Designing a minibinder against a PqqD family protein

This site on a PqqD family protein from Sphingomonadales posed a mixed chemical problem. Its strands exposed aliphatic, methionine and tyrosine side chains among numerous acidic residues, and one strand offered backbone groups for hydrogen bonding. A binder had to cover the greasy surface while leaving those polar groups with partners or with access to water. All structures and binding effects described here were predicted by computation, and none was measured.

Target sequence: MKLEIESTVSHDDAVIFSDLDNNIVMMNVENGEYYDFDEIASYIWRKLDEPIIIKQLCADLCDAFTVDAATCQADTLEFLDDLLGRKLIVTH

Starting binder sequence: MRITRVEDRALGLLRRAAEFFARAQRAETEEERREAAEEAEEALREYRREVSSEQRARLTGRDGEIILVLGEALEEALERRFLRRLR

In the starting model, the first strand of the 87-residue binder paired with the target backbone at Tyr34 and Asp36. The binder's first and fourth helices covered target Ile16, Val25, Met27 and their neighbours. Each variant was made from, and compared with, the best design up to that point, called the parent.

Variant 1. Binder arginine 2 was changed to asparagine, arginine 15 to serine and alanine 73 to aspartate. Arg2 had paired backbones with target Asp36, Arg15 had rested against target Gly32, and Ala73 had grazed target Ile16, Phe17 and Ser18. The triple mutant was predicted to bind far less avidly than the parent and was dropped. It could not be placed reliably on the target. Removing two positive charges and adding a negative one may have suited this acidic surface poorly, but no single mutation could be blamed.

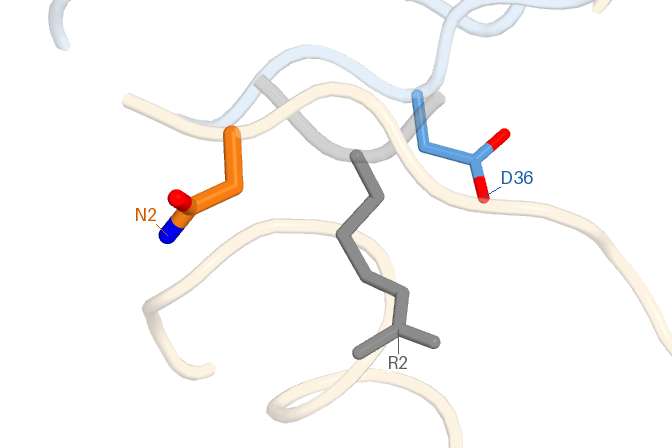
Binder arginine 2 to asparagine beside target Asp36, with the old side chain in gray, the new one in orange and the target in blue. Here and below, any dashes link polar atoms that lie close in one sampled model; the text counts only contacts that most of the models share.

Variant 2. Binder methionine 1 and arginine 2 were both changed to phenylalanine, and leucine 74 to alanine. Met1 had touched target Tyr35, Phe37 and Phe79, Arg2 had paired with target Asp36, and Leu74 had covered target Ile16. Following these mutations, the modelled complex was far less stable, and the parent was kept. No dependable binding arrangement emerged. Disturbing the strand and the fourth helix together may have weakened separate anchors, although their shares could not be told apart.

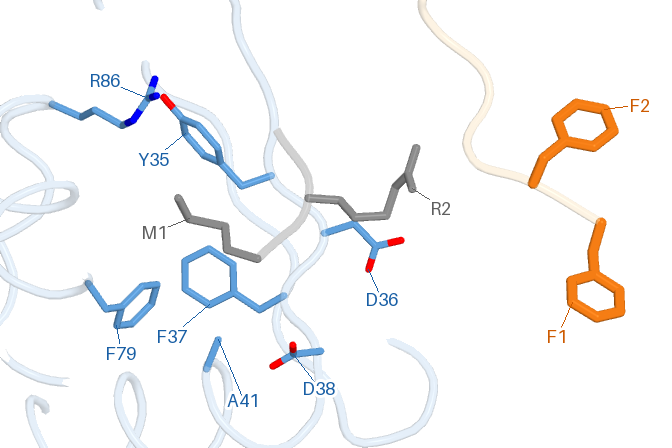
Binder methionine 1 and arginine 2 to phenylalanine, overlaid on the parent's pose near target Tyr35, Asp36, Phe37 and Phe79.

Variant 3. Binder isoleucine 3, which lay in the strand against target Tyr35 and Arg86, was changed to valine. What this produced was essentially unaltered predicted binding, so the parent stayed. Val3 kept the contact with Tyr35 but no longer reached Arg86. Both side chains are beta-branched and suit a strand, and the extra carbon of isoleucine apparently added little.

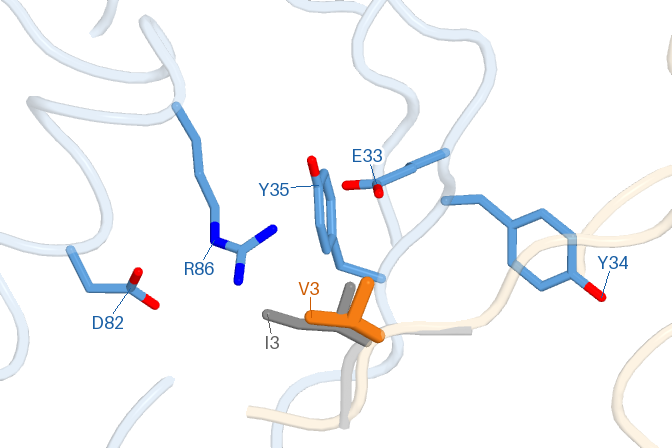
Binder isoleucine 3 to valine near target Glu33, Tyr34, Tyr35, Asp82 and Arg86.

Variant 4. Binder threonine 4 was changed to isoleucine. This strand residue had leaned on target Tyr34 and shared a backbone hydrogen bond with it. The mutant was expected to bind more avidly and became the parent. Ile4 kept both interactions, and a fully nonpolar side chain was probably a better neighbour for the aromatic ring. Elsewhere, binder Met1 traded target Phe79 for Arg86, binder Arg62 settled against target Asp36, and binder Val6 and Ile66 lost contact with Tyr34.

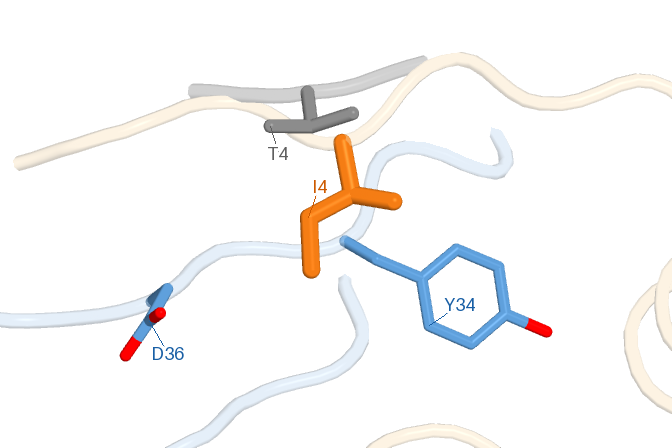
Binder threonine 4 to isoleucine beside target Tyr34 and Asp36.

Variant 5. Binder glutamine 25, in the first helix, was changed to arginine. The glutamine had hydrogen-bonded to the backbone of target Asp13. Following the mutation, the computed complex was far more stable, and Arg25 was carried forward. It formed salt bridges with target Asp12, Asp13 and Glu30 and lay against Ala14, while binder Arg81 also gained a bridge to Asp13. A long, positively charged side chain likely complemented this cluster of acidic loop residues as a neutral amide could not.

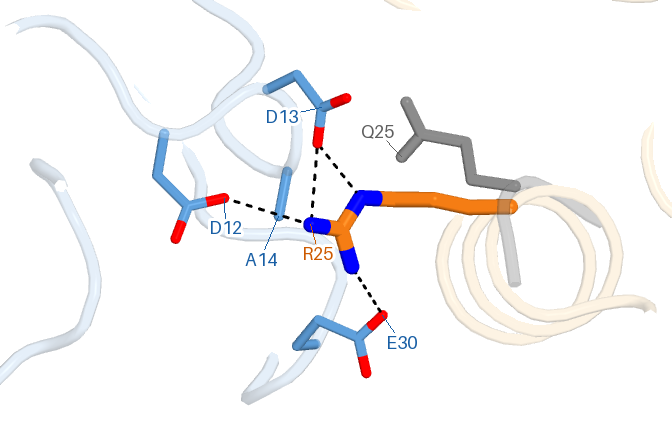
Binder glutamine 25 to arginine among target Asp12, Asp13, Ala14 and Glu30.

Variant 6. Binder isoleucine 3 was changed to valine, alanine 18 to glycine and arginine 48 to lysine. Ile3 had touched target Tyr35, Ala18 in the first helix had touched target Val29, and Arg48 in the second helix had no lasting target partner. Together they produced tighter predicted binding, and all three entered the parent. Val3 stayed on Tyr35, Gly18 only brushed target Met27 and Val29, and Lys48 remained unengaged. The contacts did not explain the gain. Valine alone had been neutral in an earlier parent, which hinted at the other mutations or at the combination.

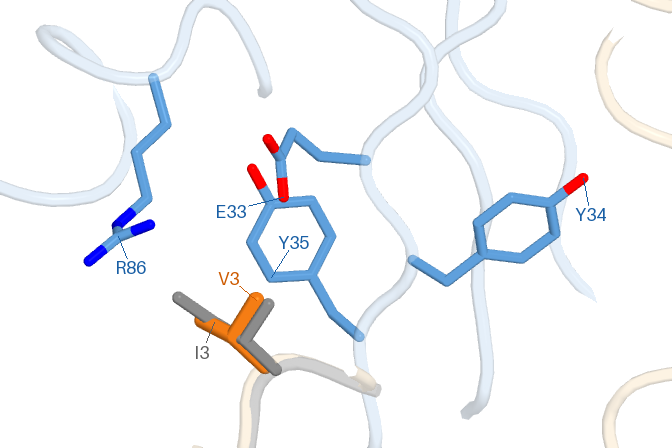
Binder isoleucine 3 to valine with target Glu33, Tyr34, Tyr35 and Arg86.

Variant 7. Binder leucine 70 was changed to phenylalanine. From the fourth helix, the leucine had sat on a hydrophobic patch of target Phe17, Val25, Met26, Met27 and Tyr34. The mutant was predicted to bind far less avidly than the parent and was discarded. Phe70 lost Phe17 and Val25, and in the binder's first helix Leu14, Phe21 and Ala22 parted from target Tyr34, Val29 and Glu30, respectively. The larger, rigid ring probably fitted badly and unsettled the neighbouring helix.

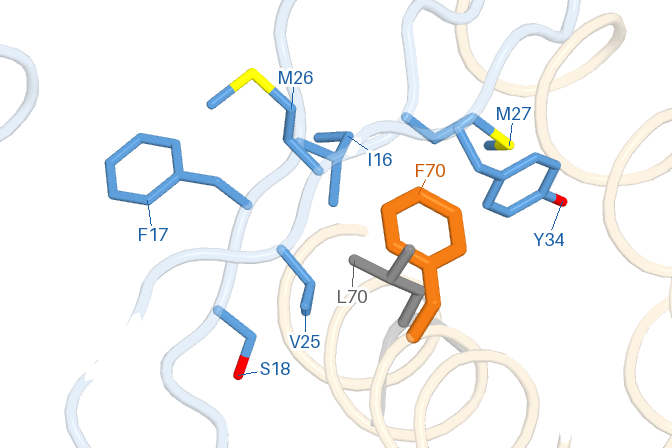
Binder leucine 70 to phenylalanine over target Phe17, Val25, Met26, Met27 and Tyr34.

Variant 8. Binder leucine 14, a first-helix residue touching target Met27 and Tyr34, was changed to methionine. Afterwards the modelled complex was less stable, so leucine was retained. Met14 held on to Tyr34 but lost Met27. Although similarly hydrophobic, the flexible, unbranched chain seemingly filled the space between them less well.

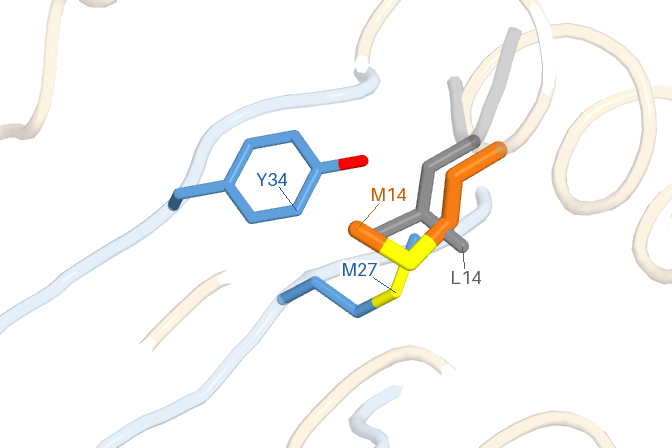
Binder leucine 14 to methionine beside target Met27 and Tyr34.

Variant 9. Binder glutamate 19 was changed to serine, arginine 62 to asparagine and leucine 70 to valine. Glu19 had skimmed target Val29, Arg62 had lain on target Leu20 and formed salt bridges with Asp21 and Asp36, and Leu70 had covered the hydrophobic patch. What these produced was much weaker computed binding, and none was kept. Ser19 still skimmed Val29, while Asn62 offered only a hydrogen bond to Asp36. Val70 lost target Phe17, although binder Val69 gained target Val25. Lost charge pairing and thinner hydrophobic coverage were both plausible causes, but neither was tested alone.

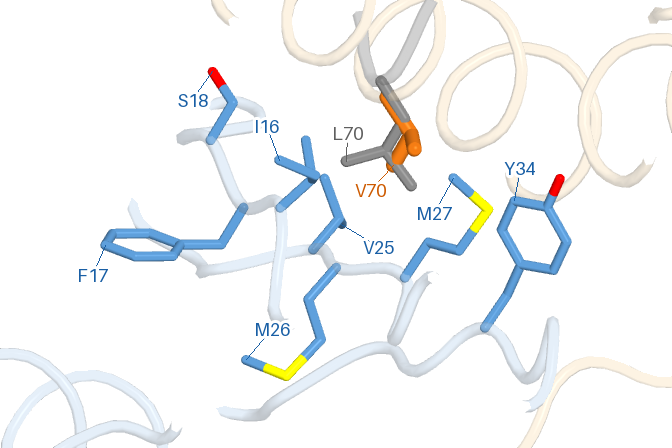
Binder leucine 70 to valine over target Phe17, Val25, Met26, Met27 and Tyr34.

Variant 10. Binder leucine 74, which met target Ile16 and Met27 from the fourth helix, was changed to valine. The mutant was expected to bind far less avidly, and the parent stood. Val74 reached only Ile16. Contacts also shifted along the binder's strand, where Val3 and Arg5 gained target Glu33 and Ile4 lost target Tyr35 and Asp36. Valine is shorter than leucine and less favourable in a helix, and either property may have loosened the fit.

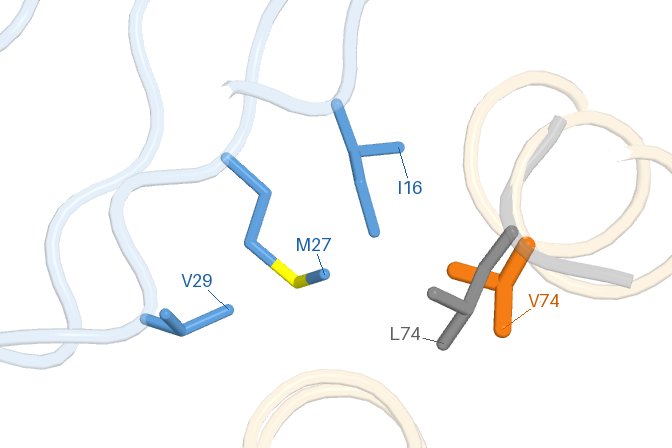
Binder leucine 74 to valine near target Ile16, Met27 and Val29.

Variant 11. Binder arginine 15, in the first helix, was changed to tyrosine. The arginine had rested on target Gly32 and hydrogen-bonded to its backbone. Following the mutation, the predicted complex was less stable, and arginine stayed. Tyr15 still touched Gly32 but made no hydrogen bond, suggesting that this exposed loop backbone benefited from a well-placed donor.

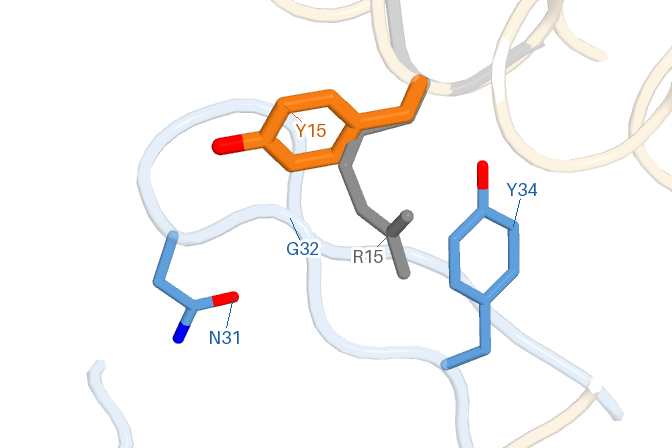
Binder arginine 15 to tyrosine beside target Asn31, Gly32 and Tyr34.

Variant 12. Binder methionine 1 was changed to valine. At the tip of the chain, it had nestled among target Tyr35, Phe37, Leu83 and Arg86. The mutation produced weaker modelled binding and was not adopted. Val1 kept Tyr35 and Phe37 and picked up target Phe79, but lost Leu83 and Arg86. A short, branched side chain probably could not span this hollow between strand and helix as methionine did.

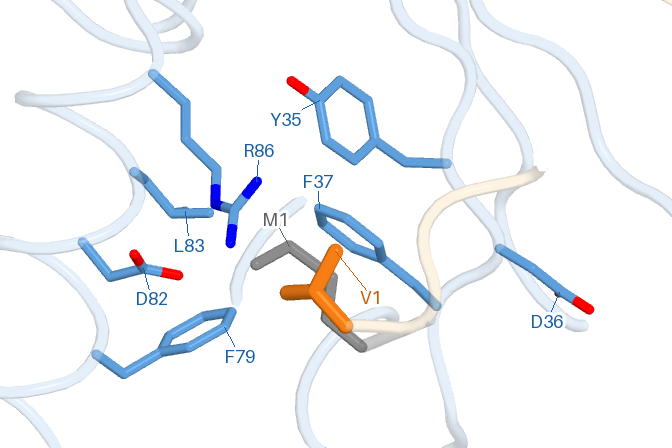
Binder methionine 1 to valine among target Tyr35, Phe37, Phe79, Leu83 and Arg86.

Variant 13. Binder leucine 74, the partner of target Ile16 and Met27, was changed to arginine. The mutant was computed to bind far less avidly than the parent and was set aside. Its placement was too uncertain for contacts to be read. A charged group was presumably costly against this nonpolar surface. Taken with the valine result, this suggested that the position needed both the shape and the hydrophobicity of leucine.

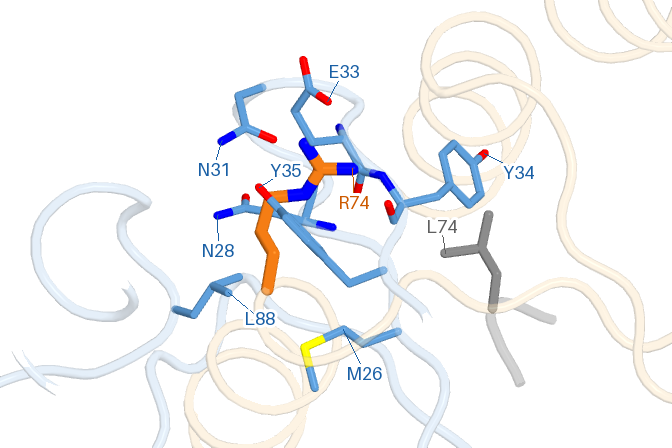
Binder leucine 74 to arginine, overlaid on the parent's pose, with target Met26, Asn28, Asn31, Glu33, Tyr34, Tyr35 and Leu88.

Variant 14. Binder methionine 1, lodged against target Tyr35, Phe37, Leu83 and Arg86, was changed to asparagine. Following this mutation, the modelled complex was less stable, and the parent was unchanged. Asn1 found no lasting partner. Binder Arg2 and Ile4 also lost their backbone hydrogen bonds to the target, and Val3 left target Tyr35. The long hydrophobic side chain of methionine had apparently helped to pin the whole strand in place.

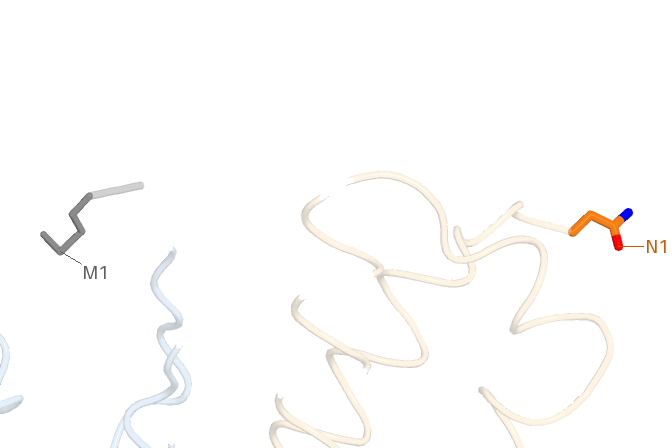
Binder methionine 1 to asparagine, with the parent overlaid on the variant's pose and no target residue drawn.

Variant 15. Binder glutamate 65, in the fourth helix, was changed to aspartate. It had touched target Leu20 while sitting near the like charge of target Asp21. What this produced was about the same predicted binding, and glutamate was kept. Asp65 still touched Leu20 and no longer crowded Asp21. The repulsion may have been mild, or its relief offset by the lower helix preference of aspartate.

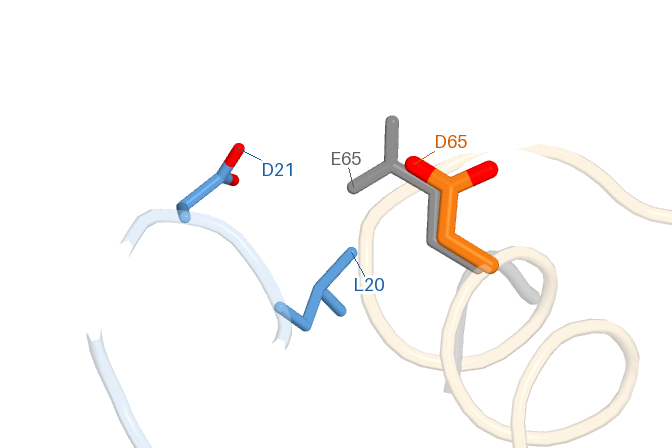
Binder glutamate 65 to aspartate beside target Leu20 and Asp21.

Variant 16. Binder arginine 2 was changed to glutamine. In this parent, Arg2 paired backbones with target Asp36, lay against it and formed a salt bridge with it. The mutant was predicted to bind far less avidly and was dropped. Gln2 preserved only the backbone hydrogen bond. The charged side chain therefore seemed to supply a grip that strand pairing alone could not.

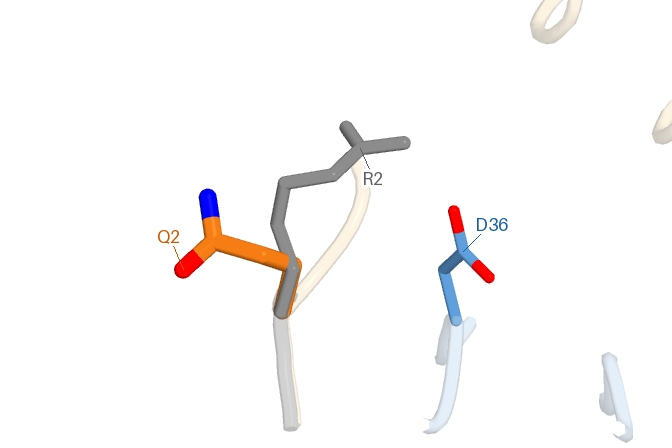
Binder arginine 2 to glutamine beside target Asp36.

Variant 17. Binder leucine 11 was changed to tryptophan, isoleucine 66 to threonine and phenylalanine 82 to isoleucine. Leu11, in the first helix, had touched target Tyr34. In the fourth helix, Ile66 had touched target Val25 and Asp36, and Phe82 had no persistent target contact. Following these mutations, the computed complex was more stable, and all three were kept. Trp11 spread across target Met27, Gly32 and Tyr34 and hydrogen-bonded to the Gly32 backbone. Thr66 met Val25 and Tyr34, and Ile82 stayed unengaged. The binder's strand gained contacts with target Glu33 and Tyr34 while shedding some with Tyr35 and Asp36, and binder Leu14 left Tyr34. The broad indole ring and its hydrogen bond offered a plausible explanation, but tryptophan was not tested alone.

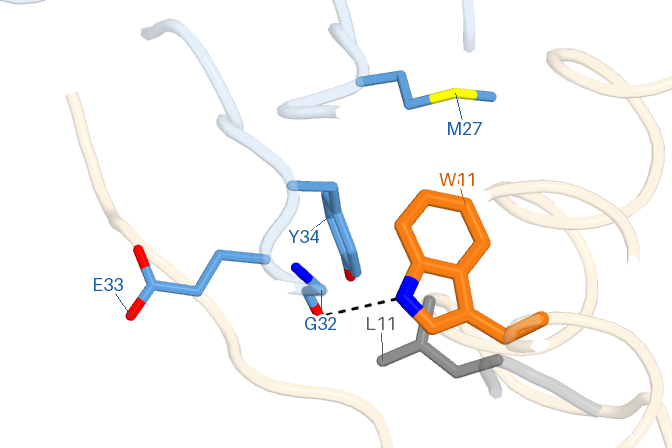
Binder leucine 11 to tryptophan near target Met27, Gly32, Glu33 and Tyr34.

Variant 17 was the best design overall, with a confidently modelled interface and far stronger predicted binding than the start. It carried isoleucine 3 to valine, threonine 4 to isoleucine, leucine 11 to tryptophan, alanine 18 to glycine, glutamine 25 to arginine, arginine 48 to lysine, isoleucine 66 to threonine and phenylalanine 82 to isoleucine.

Final binder sequence: MRVIRVEDRAWGLLRRAGEFFARARRAETEEERREAAEEAEEALREYKREVSSEQRARLTGRDGETILVLGEALEEALERRILRRLR

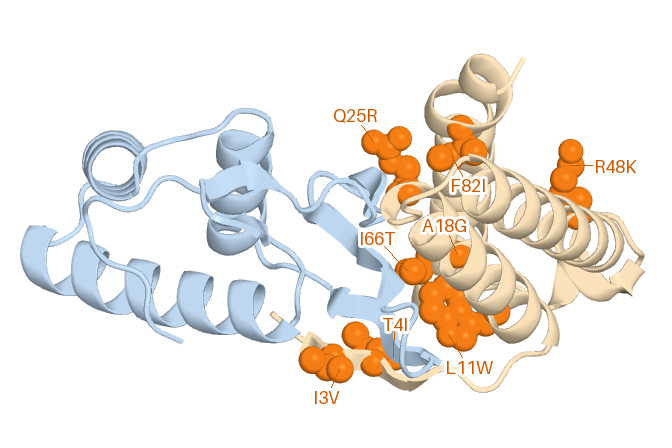
The final complex, with the target in pale blue, the binder in pale orange and the side chains that differ from the start as orange spheres.

The predictions favoured a binder strand paired with target Tyr34 and Asp36, anchored by a long hydrophobic methionine at binder position 1, arginine at 2 and nonpolar, beta-branched residues at 3 and 4. Over the target's hydrophobic patch around Met27, they preferred leucine at binder positions 14, 70 and 74, and accommodated tryptophan at 11 as part of a favourable combination. Around the rim they favoured arginine, most clearly at binder position 25 facing the acidic loops, also at 15 as a donor to loop backbone, and more tentatively at 62 facing target Asp21 and Asp36. Conservative swaps at binder positions 3 and 65 mattered little. The changes to avoid, on these predictions, were removing the interface arginines, shortening the first residue or making it polar, and replacing the central leucines with differently shaped or charged side chains.